# Side-chain swaps in a minibinder against a plasmid stabilization protein

The site on this plasmid stabilization protein from Bacillota posed a mixed chemical problem: a binder had to cover aliphatic and aromatic side chains while accommodating the polar loops and charged residues beside them. Structures and binding effects alike were computed with a predictive model, and none was measured.

Target sequence: MEYQVKLTDYAVEQLQEIVSYISNVLQSPETARRWLERVKLEISSLRTMPNRYPLTPEEPWRSEGIHKMPVENFLVYYCINESQRIVWVTVVVYGRRDQLQALRNMPKDQG

Starting binder sequence: EKLLSKEEAEELLFNLTAMFHVVKNDRVESGDPEATEKFDAIADRAFARLGRVSNGHISDERLERVKERLKREFRRELRRYRRRQRRRNR

Predicted structure:
Amino acid sequence: MEYQVKLTDYAVEQLQEIVSYISNVLQSPETARRWLERVKLEISSLRTMPNRYPLTPEEPWRSEGIHKMPVENFLVYYCINESQRIVWVTVVVYGRRDQLQALRNMPKDQG
Amino acid sequence: EKLLSKEEAEELLFNLTAMFHVVKNDRVESGDPEATEKFDAIADRAFARLGRVSNGHISDERLERVKERLKREFRRELRRYRRRQRRRNR
């Protein structure tokens, strides 16, 4: 039994910013390509058993059902719509400083 | 090159460090005999640029410490990886 995994526009934007930084600032475009492929595989893994990663501890997002999946030193936040069997990846961030702002700004789905 | 505010400079340093972990992980497994030299060159260039745009908000000493820590971490991980590969190949 599988879930459909979708990314919000905000999450896609975050991925694009990370890829651009590694490609352009660190002049490592092949590294960026391989990183993106790895992240996409990890996100796709949420098609099965998406509850295996814990809810984020921060409120109100914990109570809102927001999960946190670590991928290397990045964090992937997502929520699960059980009735539609959709996993929405809502934001991808790197580091603690930006987490709360990203959580405040993320949409939970895209209609 | 645009000069940064203190907050922008600190954010750039944090982001640069996080992104270097990606570069480090990728290059440790590359099998490139020049991996250390290439990693050092990327770090030297990125931190030189950060020093220029930080407008003095981050000391040269601090920039050097962070850069050298990244290089040491890379060398440590590369040695660990190479030891694992020698054991697998025997």

The 90-residue binder faced the target with its first two helices. Each variant carried one swap and was compared with the reference, the best design up to that point.

## 1. M19G

Binder Met19, in helix 1, lay among target Ile18, Tyr21, Ile22, Phe74 and Tyr94. Swapping it for glycine left predicted affinity about the same, and methionine stayed. Gly19 only grazed target Ile22 and Leu26. New contacts elsewhere, including a salt bridge from binder Glu11 to target Arg97, may have offset the lost packing.

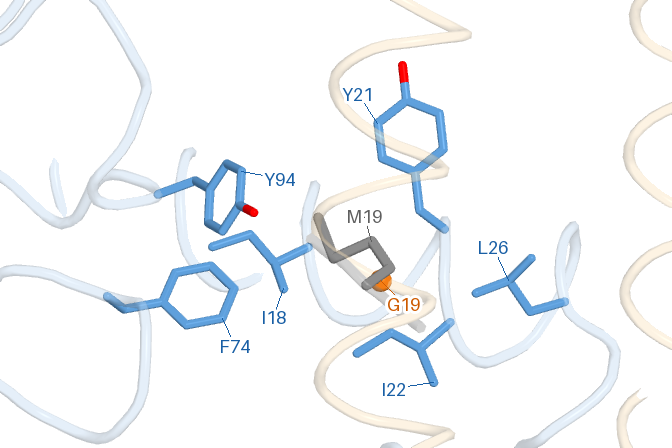
M19G, with the old side chain in gray, the new residue in orange and target Ile18, Tyr21, Ile22, Leu26, Phe74 and Tyr94 in blue. Throughout, dashed lines are the polar contacts of just the one model drawn; the text follows the consensus of the predictions, so the two can differ.

## 2. V23N

Binder Val23, which rested against target Leu26 from helix 1, became asparagine. Predicted affinity fell sharply, and valine was retained. The variant could not be placed reliably on the target, so its contacts were uncertain. A polar amide was probably a poor partner for the leucine.

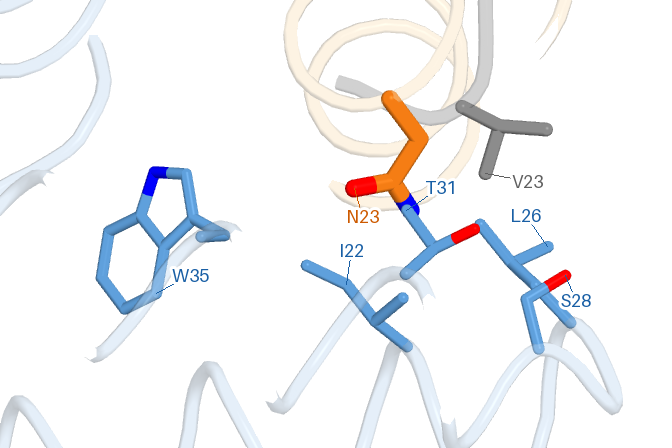
V23N, superimposed on the reference pose, with target Ile22, Leu26, Ser28, Thr31 and Trp35.

## 3. R45K

In helix 2, lysine replaced binder Arg45, which lay against target Gln27 and hydrogen-bonded to it. The swap was predicted to diminish binding and was dropped. No dependable binding geometry emerged. Keeping the positive charge was evidently not enough, but the cause remained unclear.

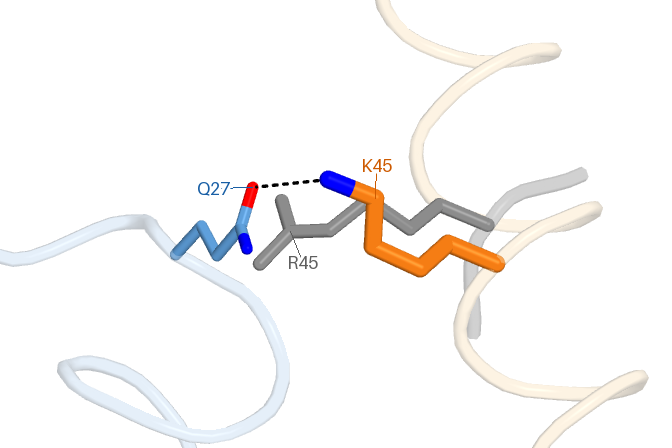
R45K, shown with target Gln27.

## 4. F14H

Binder Phe14, in helix 1, covered target Gly95 and was changed to histidine. Predicted affinity rose, making this variant the reference.

His14 still met Gly95, and binder Arg27 gained a hydrogen bond to target Ser28, although contacts with target Tyr21, Leu26 and Asn73 were lost elsewhere. A smaller, polar ring may have better suited the loop backbone and its charged neighbors.

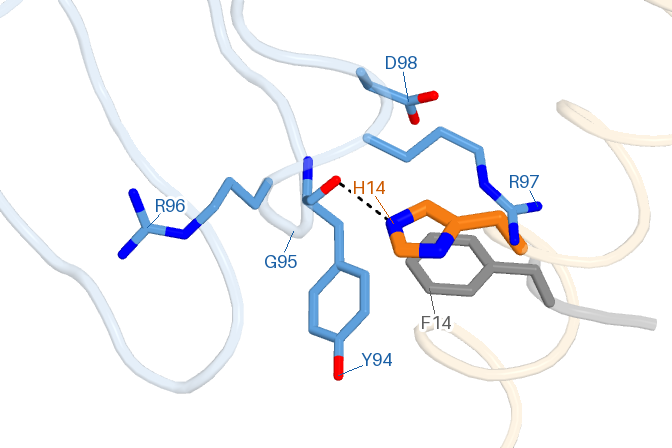
F14H beside the target segment from Tyr94 to Asp98.

## 5. N15R

Arginine replaced binder Asn15, a helix 1 residue that only brushed target Asp98 in the reference. The swap was predicted to boost binding and was carried forward.

Arg15 lay against target Tyr21 and Tyr94 and hydrogen-bonded to the latter, while binder Ala18 regained its backbone hydrogen bond to target Asn73. Arginine's length probably let it cover the aromatic rings while offering a polar tip.

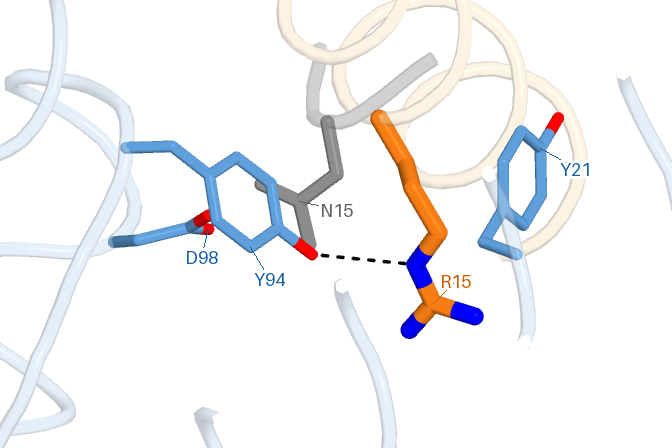
N15R with target Tyr21, Tyr94 and Asp98.

## 6. R45Y

Binder Arg45, still touching target Gln27, was exchanged for tyrosine. Predicted affinity fell, and the reference stood. Tyr45 reached target Val25 as well as Gln27, but helix 1 lost contacts with target Tyr21, Asn73 and Phe74. Accommodating the ring on helix 2 may have unsettled the neighboring helix.

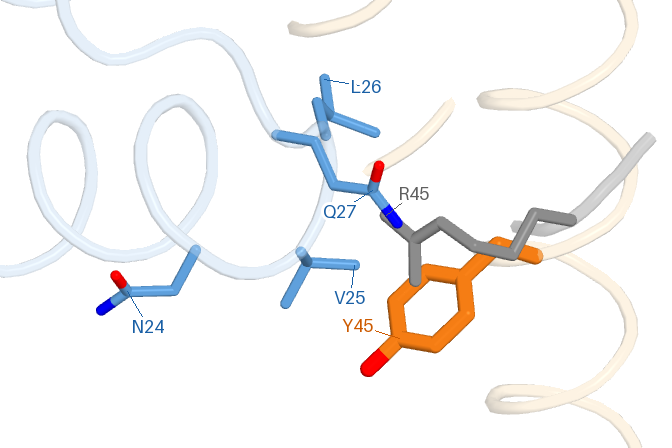
R45Y alongside target Asn24, Val25, Leu26 and Gln27.

## 7. H14E

Binder His14, which now leaned on target Tyr94 and hydrogen-bonded to its backbone, became glutamate. Predicted affinity rose, and Glu14 entered the reference.

The new side chain touched target Gly95, accepted a hydrogen bond from the backbone of Arg96 and formed a salt bridge with Arg97. A carboxylate plausibly complemented both the backbone amide and the positive charge of this segment.

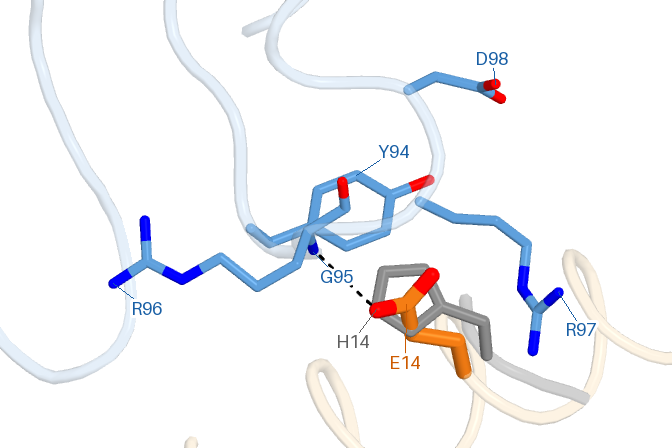
H14E with target Tyr94, Gly95, Arg96, Arg97 and Asp98.

## 8. V22L

Leucine replaced binder Val22, which nestled against target Ile22, Trp35 and Phe74 from helix 1. The swap was predicted to diminish binding greatly and was discarded.

Leu22 kept the two aromatic contacts but lost target Ile22, and binder Arg15, Ala18 and Met19 each lost an interaction. The pocket apparently had little room for a longer side chain, even a hydrophobic one.

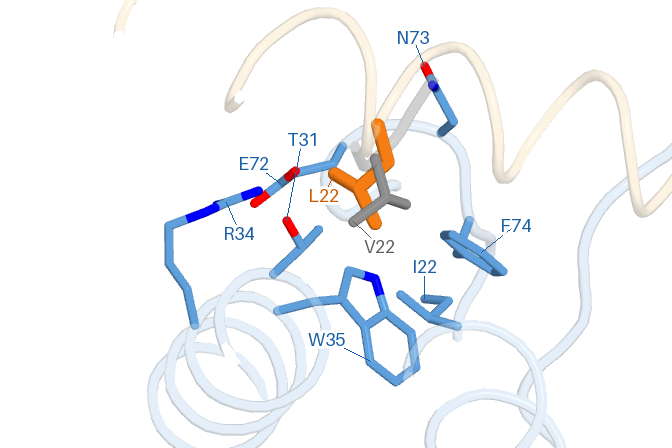
V22L among target residues including Ile22, Trp35, Asn73 and Phe74.

## 9. R15F

Binder Arg15, which spanned target Tyr21 and Tyr94 and hydrogen-bonded to Tyr94, was swapped for phenylalanine. Predicted affinity fell, so arginine stayed.

Phe15 touched both tyrosines plus target Glu17 and Ile18, but the hydrogen bond was gone, and binder Met19 lost contact with Tyr94. Broader packing seemingly could not make up for the polar tip.

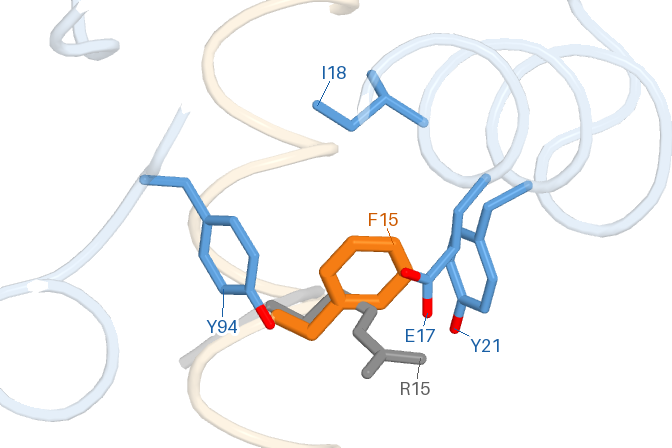
R15F with target Glu17, Ile18, Tyr21 and Tyr94.

## 10. R49Y

Binder Arg49, in helix 2, made only glancing contact with target Val25. With tyrosine in its place, predicted affinity fell steeply, and the swap was not kept.

Tyr49 found no stable partner, and the hydrogen bonds from binder Ala18 to target Asn73 and from binder Arg27 to target Ser28 disappeared. The local contacts did not explain so large an effect, which may have been indirect.

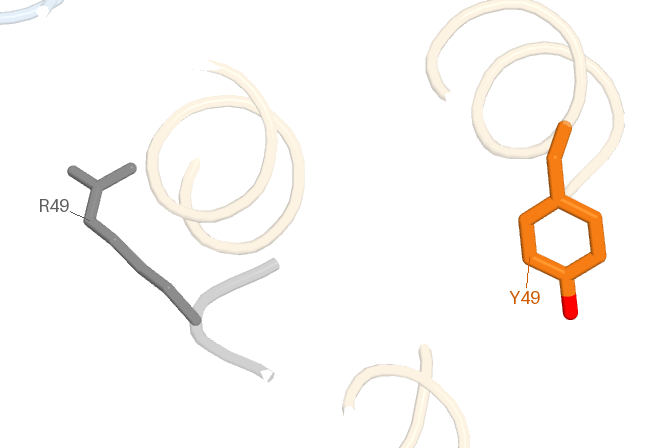
R49Y, with the reference binder overlaid on the variant's pose and no target residue near enough to draw.

## 11. E14Y

Tyrosine replaced binder Glu14, which engaged target Gly95, the Arg96 backbone and the charge of Arg97. This was predicted to diminish binding, and glutamate remained. Tyr14 rested on target Tyr94 instead, and binder Arg27 lost its bond to target Ser28. Removing the negative charge near Arg97 was a likely cause.

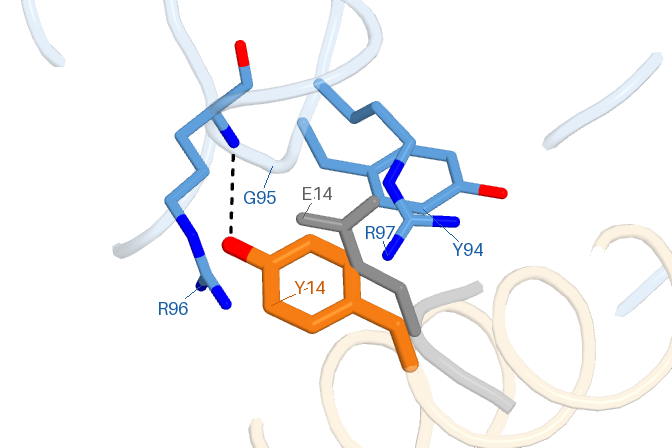
E14Y with target Tyr94, Gly95, Arg96 and Arg97.

## 12. F20M

Binder Phe20, in helix 1, sat against target Leu26 and was changed to methionine. Predicted affinity rose, and the variant became the reference. Met20 touched the same leucine, with no contact changes elsewhere to explain the gain. A flexible chain may have fitted against Leu26 more easily than a rigid ring.

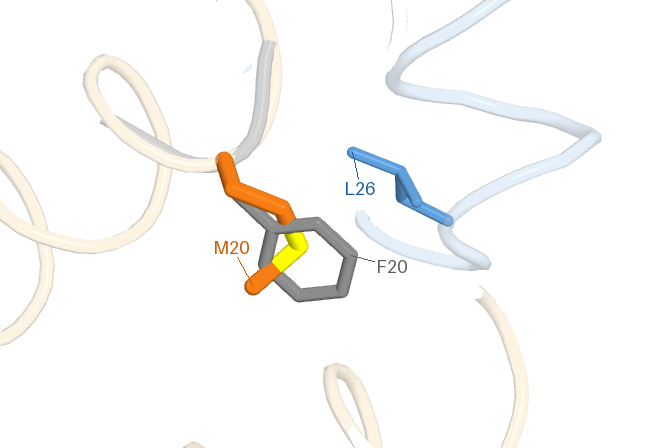
F20M next to target Leu26.

## 13. L16V

Binder Leu16, in light contact with target Tyr21 and Leu26 from helix 1, was shortened to valine. Predicted affinity fell, and leucine was kept. Val16 did settle against Tyr21, so the contacts offered no clear explanation. Valine's lower helix propensity may have contributed.

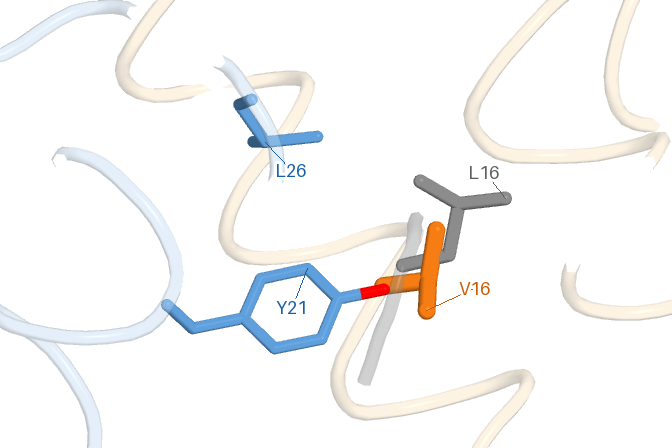
L16V with target Tyr21 and Leu26.

## 14. R27S

Serine replaced binder Arg27, a helix 1 residue hydrogen-bonded to target Ser28. Predicted affinity held roughly steady, and the reference was unchanged. Ser27 had no lasting target contact, and binder Val23 lost its packing against target Leu26. The bond to Ser28 therefore seemed to contribute little.

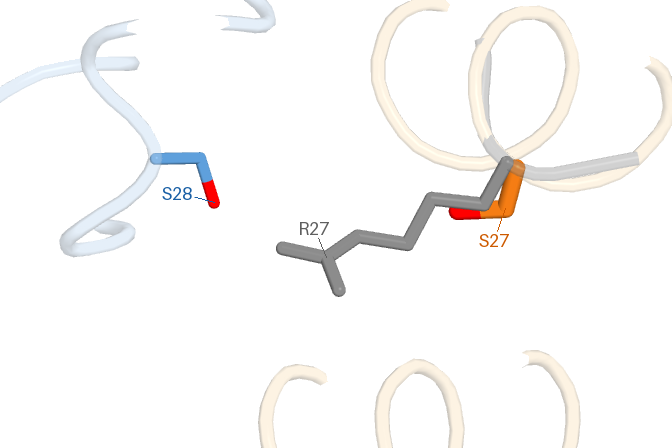
R27S beside target Ser28.

## 15. R45N

Binder Arg45, by now only skimming target Gln27, became asparagine. The swap was predicted to leave binding about the same and was not adopted. Asn45 lightly touched target Val25. Arginine thus appeared dispensable here, although the lysine and tyrosine variants showed that not every replacement was tolerated.

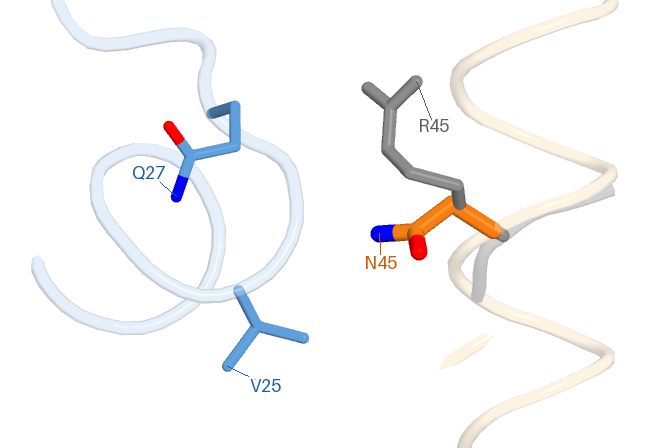
R45N with target Val25 and Gln27.

## 16. N25T

Binder Asn25, in helix 1, hydrogen-bonded to target Glu72 and was exchanged for threonine. Predicted affinity hardly moved, and asparagine stayed. Thr25 merely brushed target Arg38, and the contact between binder Val23 and target Leu26 lapsed. The bond to Glu72 was probably peripheral.

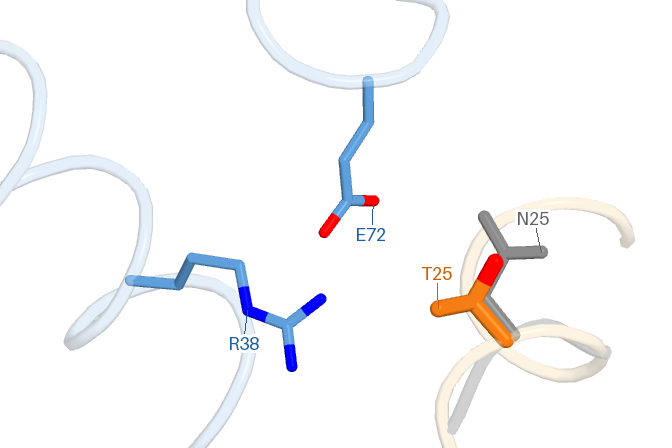
N25T with target Arg38 and Glu72.

## 17. E14Y

Binder Glu14 was again swapped for tyrosine, now in the Met20 reference, where it only loosely touched target Tyr94 through Asp98. Predicted affinity fell, and glutamate was retained.

Tyr14 lay against target Tyr94, Gly95 and Arg97 and hydrogen-bonded to the backbones of Arg96 and Arg97. A decline despite these closer contacts suggested that charge mattered more than packing at this position.

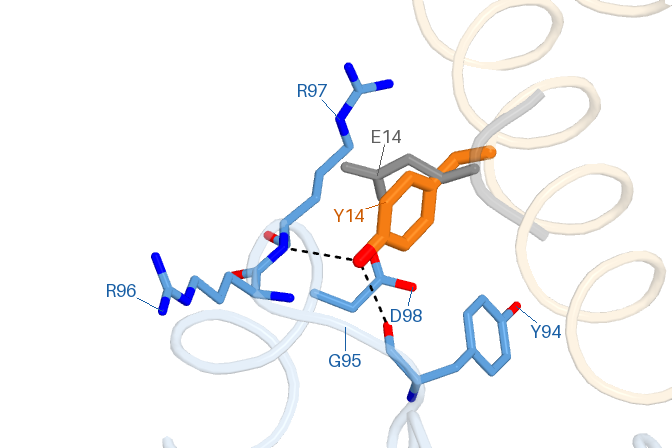
E14Y along the target segment from Tyr94 to Asp98.

## 18. M19I

Isoleucine replaced binder Met19, which reached target Ile18, Tyr21, Ile22, Phe74 and Tyr94. The swap was predicted to diminish binding severely and was rejected.

Ile19 missed target Ile18 and Phe74, and binder Arg15, Ala18 and Met20 also lost contacts. Because glycine had been tolerated, albeit in the starting design, lost packing alone seemed an insufficient reason. Branching close to the backbone may have kept the helix from seating properly.

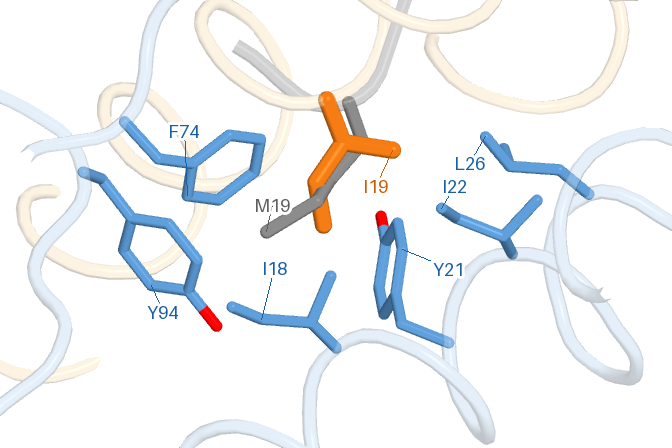
M19I among target Ile18, Tyr21, Ile22, Leu26, Phe74 and Tyr94.

## The final design and what the predictions favored

Variant 12 was the best of the series. It differed from the start by F14E (by way of histidine), N15R and F20M. Its predicted affinity was far higher than that of the start, and its interface was modelled with confidence.

Final binder sequence: EKLLSKEEAEELLERLTAMMHVVKNDRVESGDPEATEKFDAIADRAFARLGRVSNGHISDERLERVKERLKREFRRELRRYRRRQRRRNR

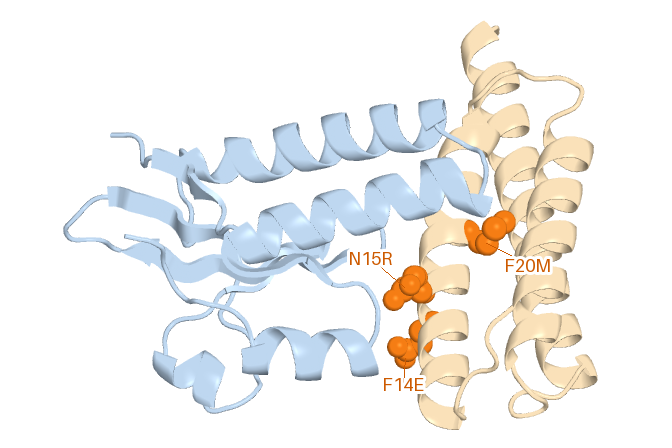
The final complex, with the target in pale blue, the binder in pale orange and the side chains that differ from the start as orange spheres.

The predictions favored a closely fitted hydrophobic face on binder helix 1. Unbranched Met19 reached among target Ile18, Tyr21, Ile22, Phe74 and Tyr94, compact Val22 fitted against target Ile22, Trp35 and Phe74, and flexible Met20 joined nonpolar Val23 on target Leu26.

Beside this face they favored charged residues: arginine at binder position 15, able both to pack and to hydrogen-bond at target Tyr94, and glutamate at 14 near the target's arginines, although its direct contacts were loose in the final model. The binder's Ala18 backbone bonded to target Asn73 and its Asp26 to target Thr31 and Arg34, but neither position was varied. Binder positions 25, 27 and 45 each tolerated a small polar replacement.

The predictions weighed most heavily against leucine at binder position 22, isoleucine at 19, asparagine at 23 and tyrosine at 49. They also disfavored phenylalanine or tyrosine at 14, phenylalanine at 15, valine at 16, and lysine or tyrosine at 45. Overall, they appeared to reward matching shape and charge more than added contact.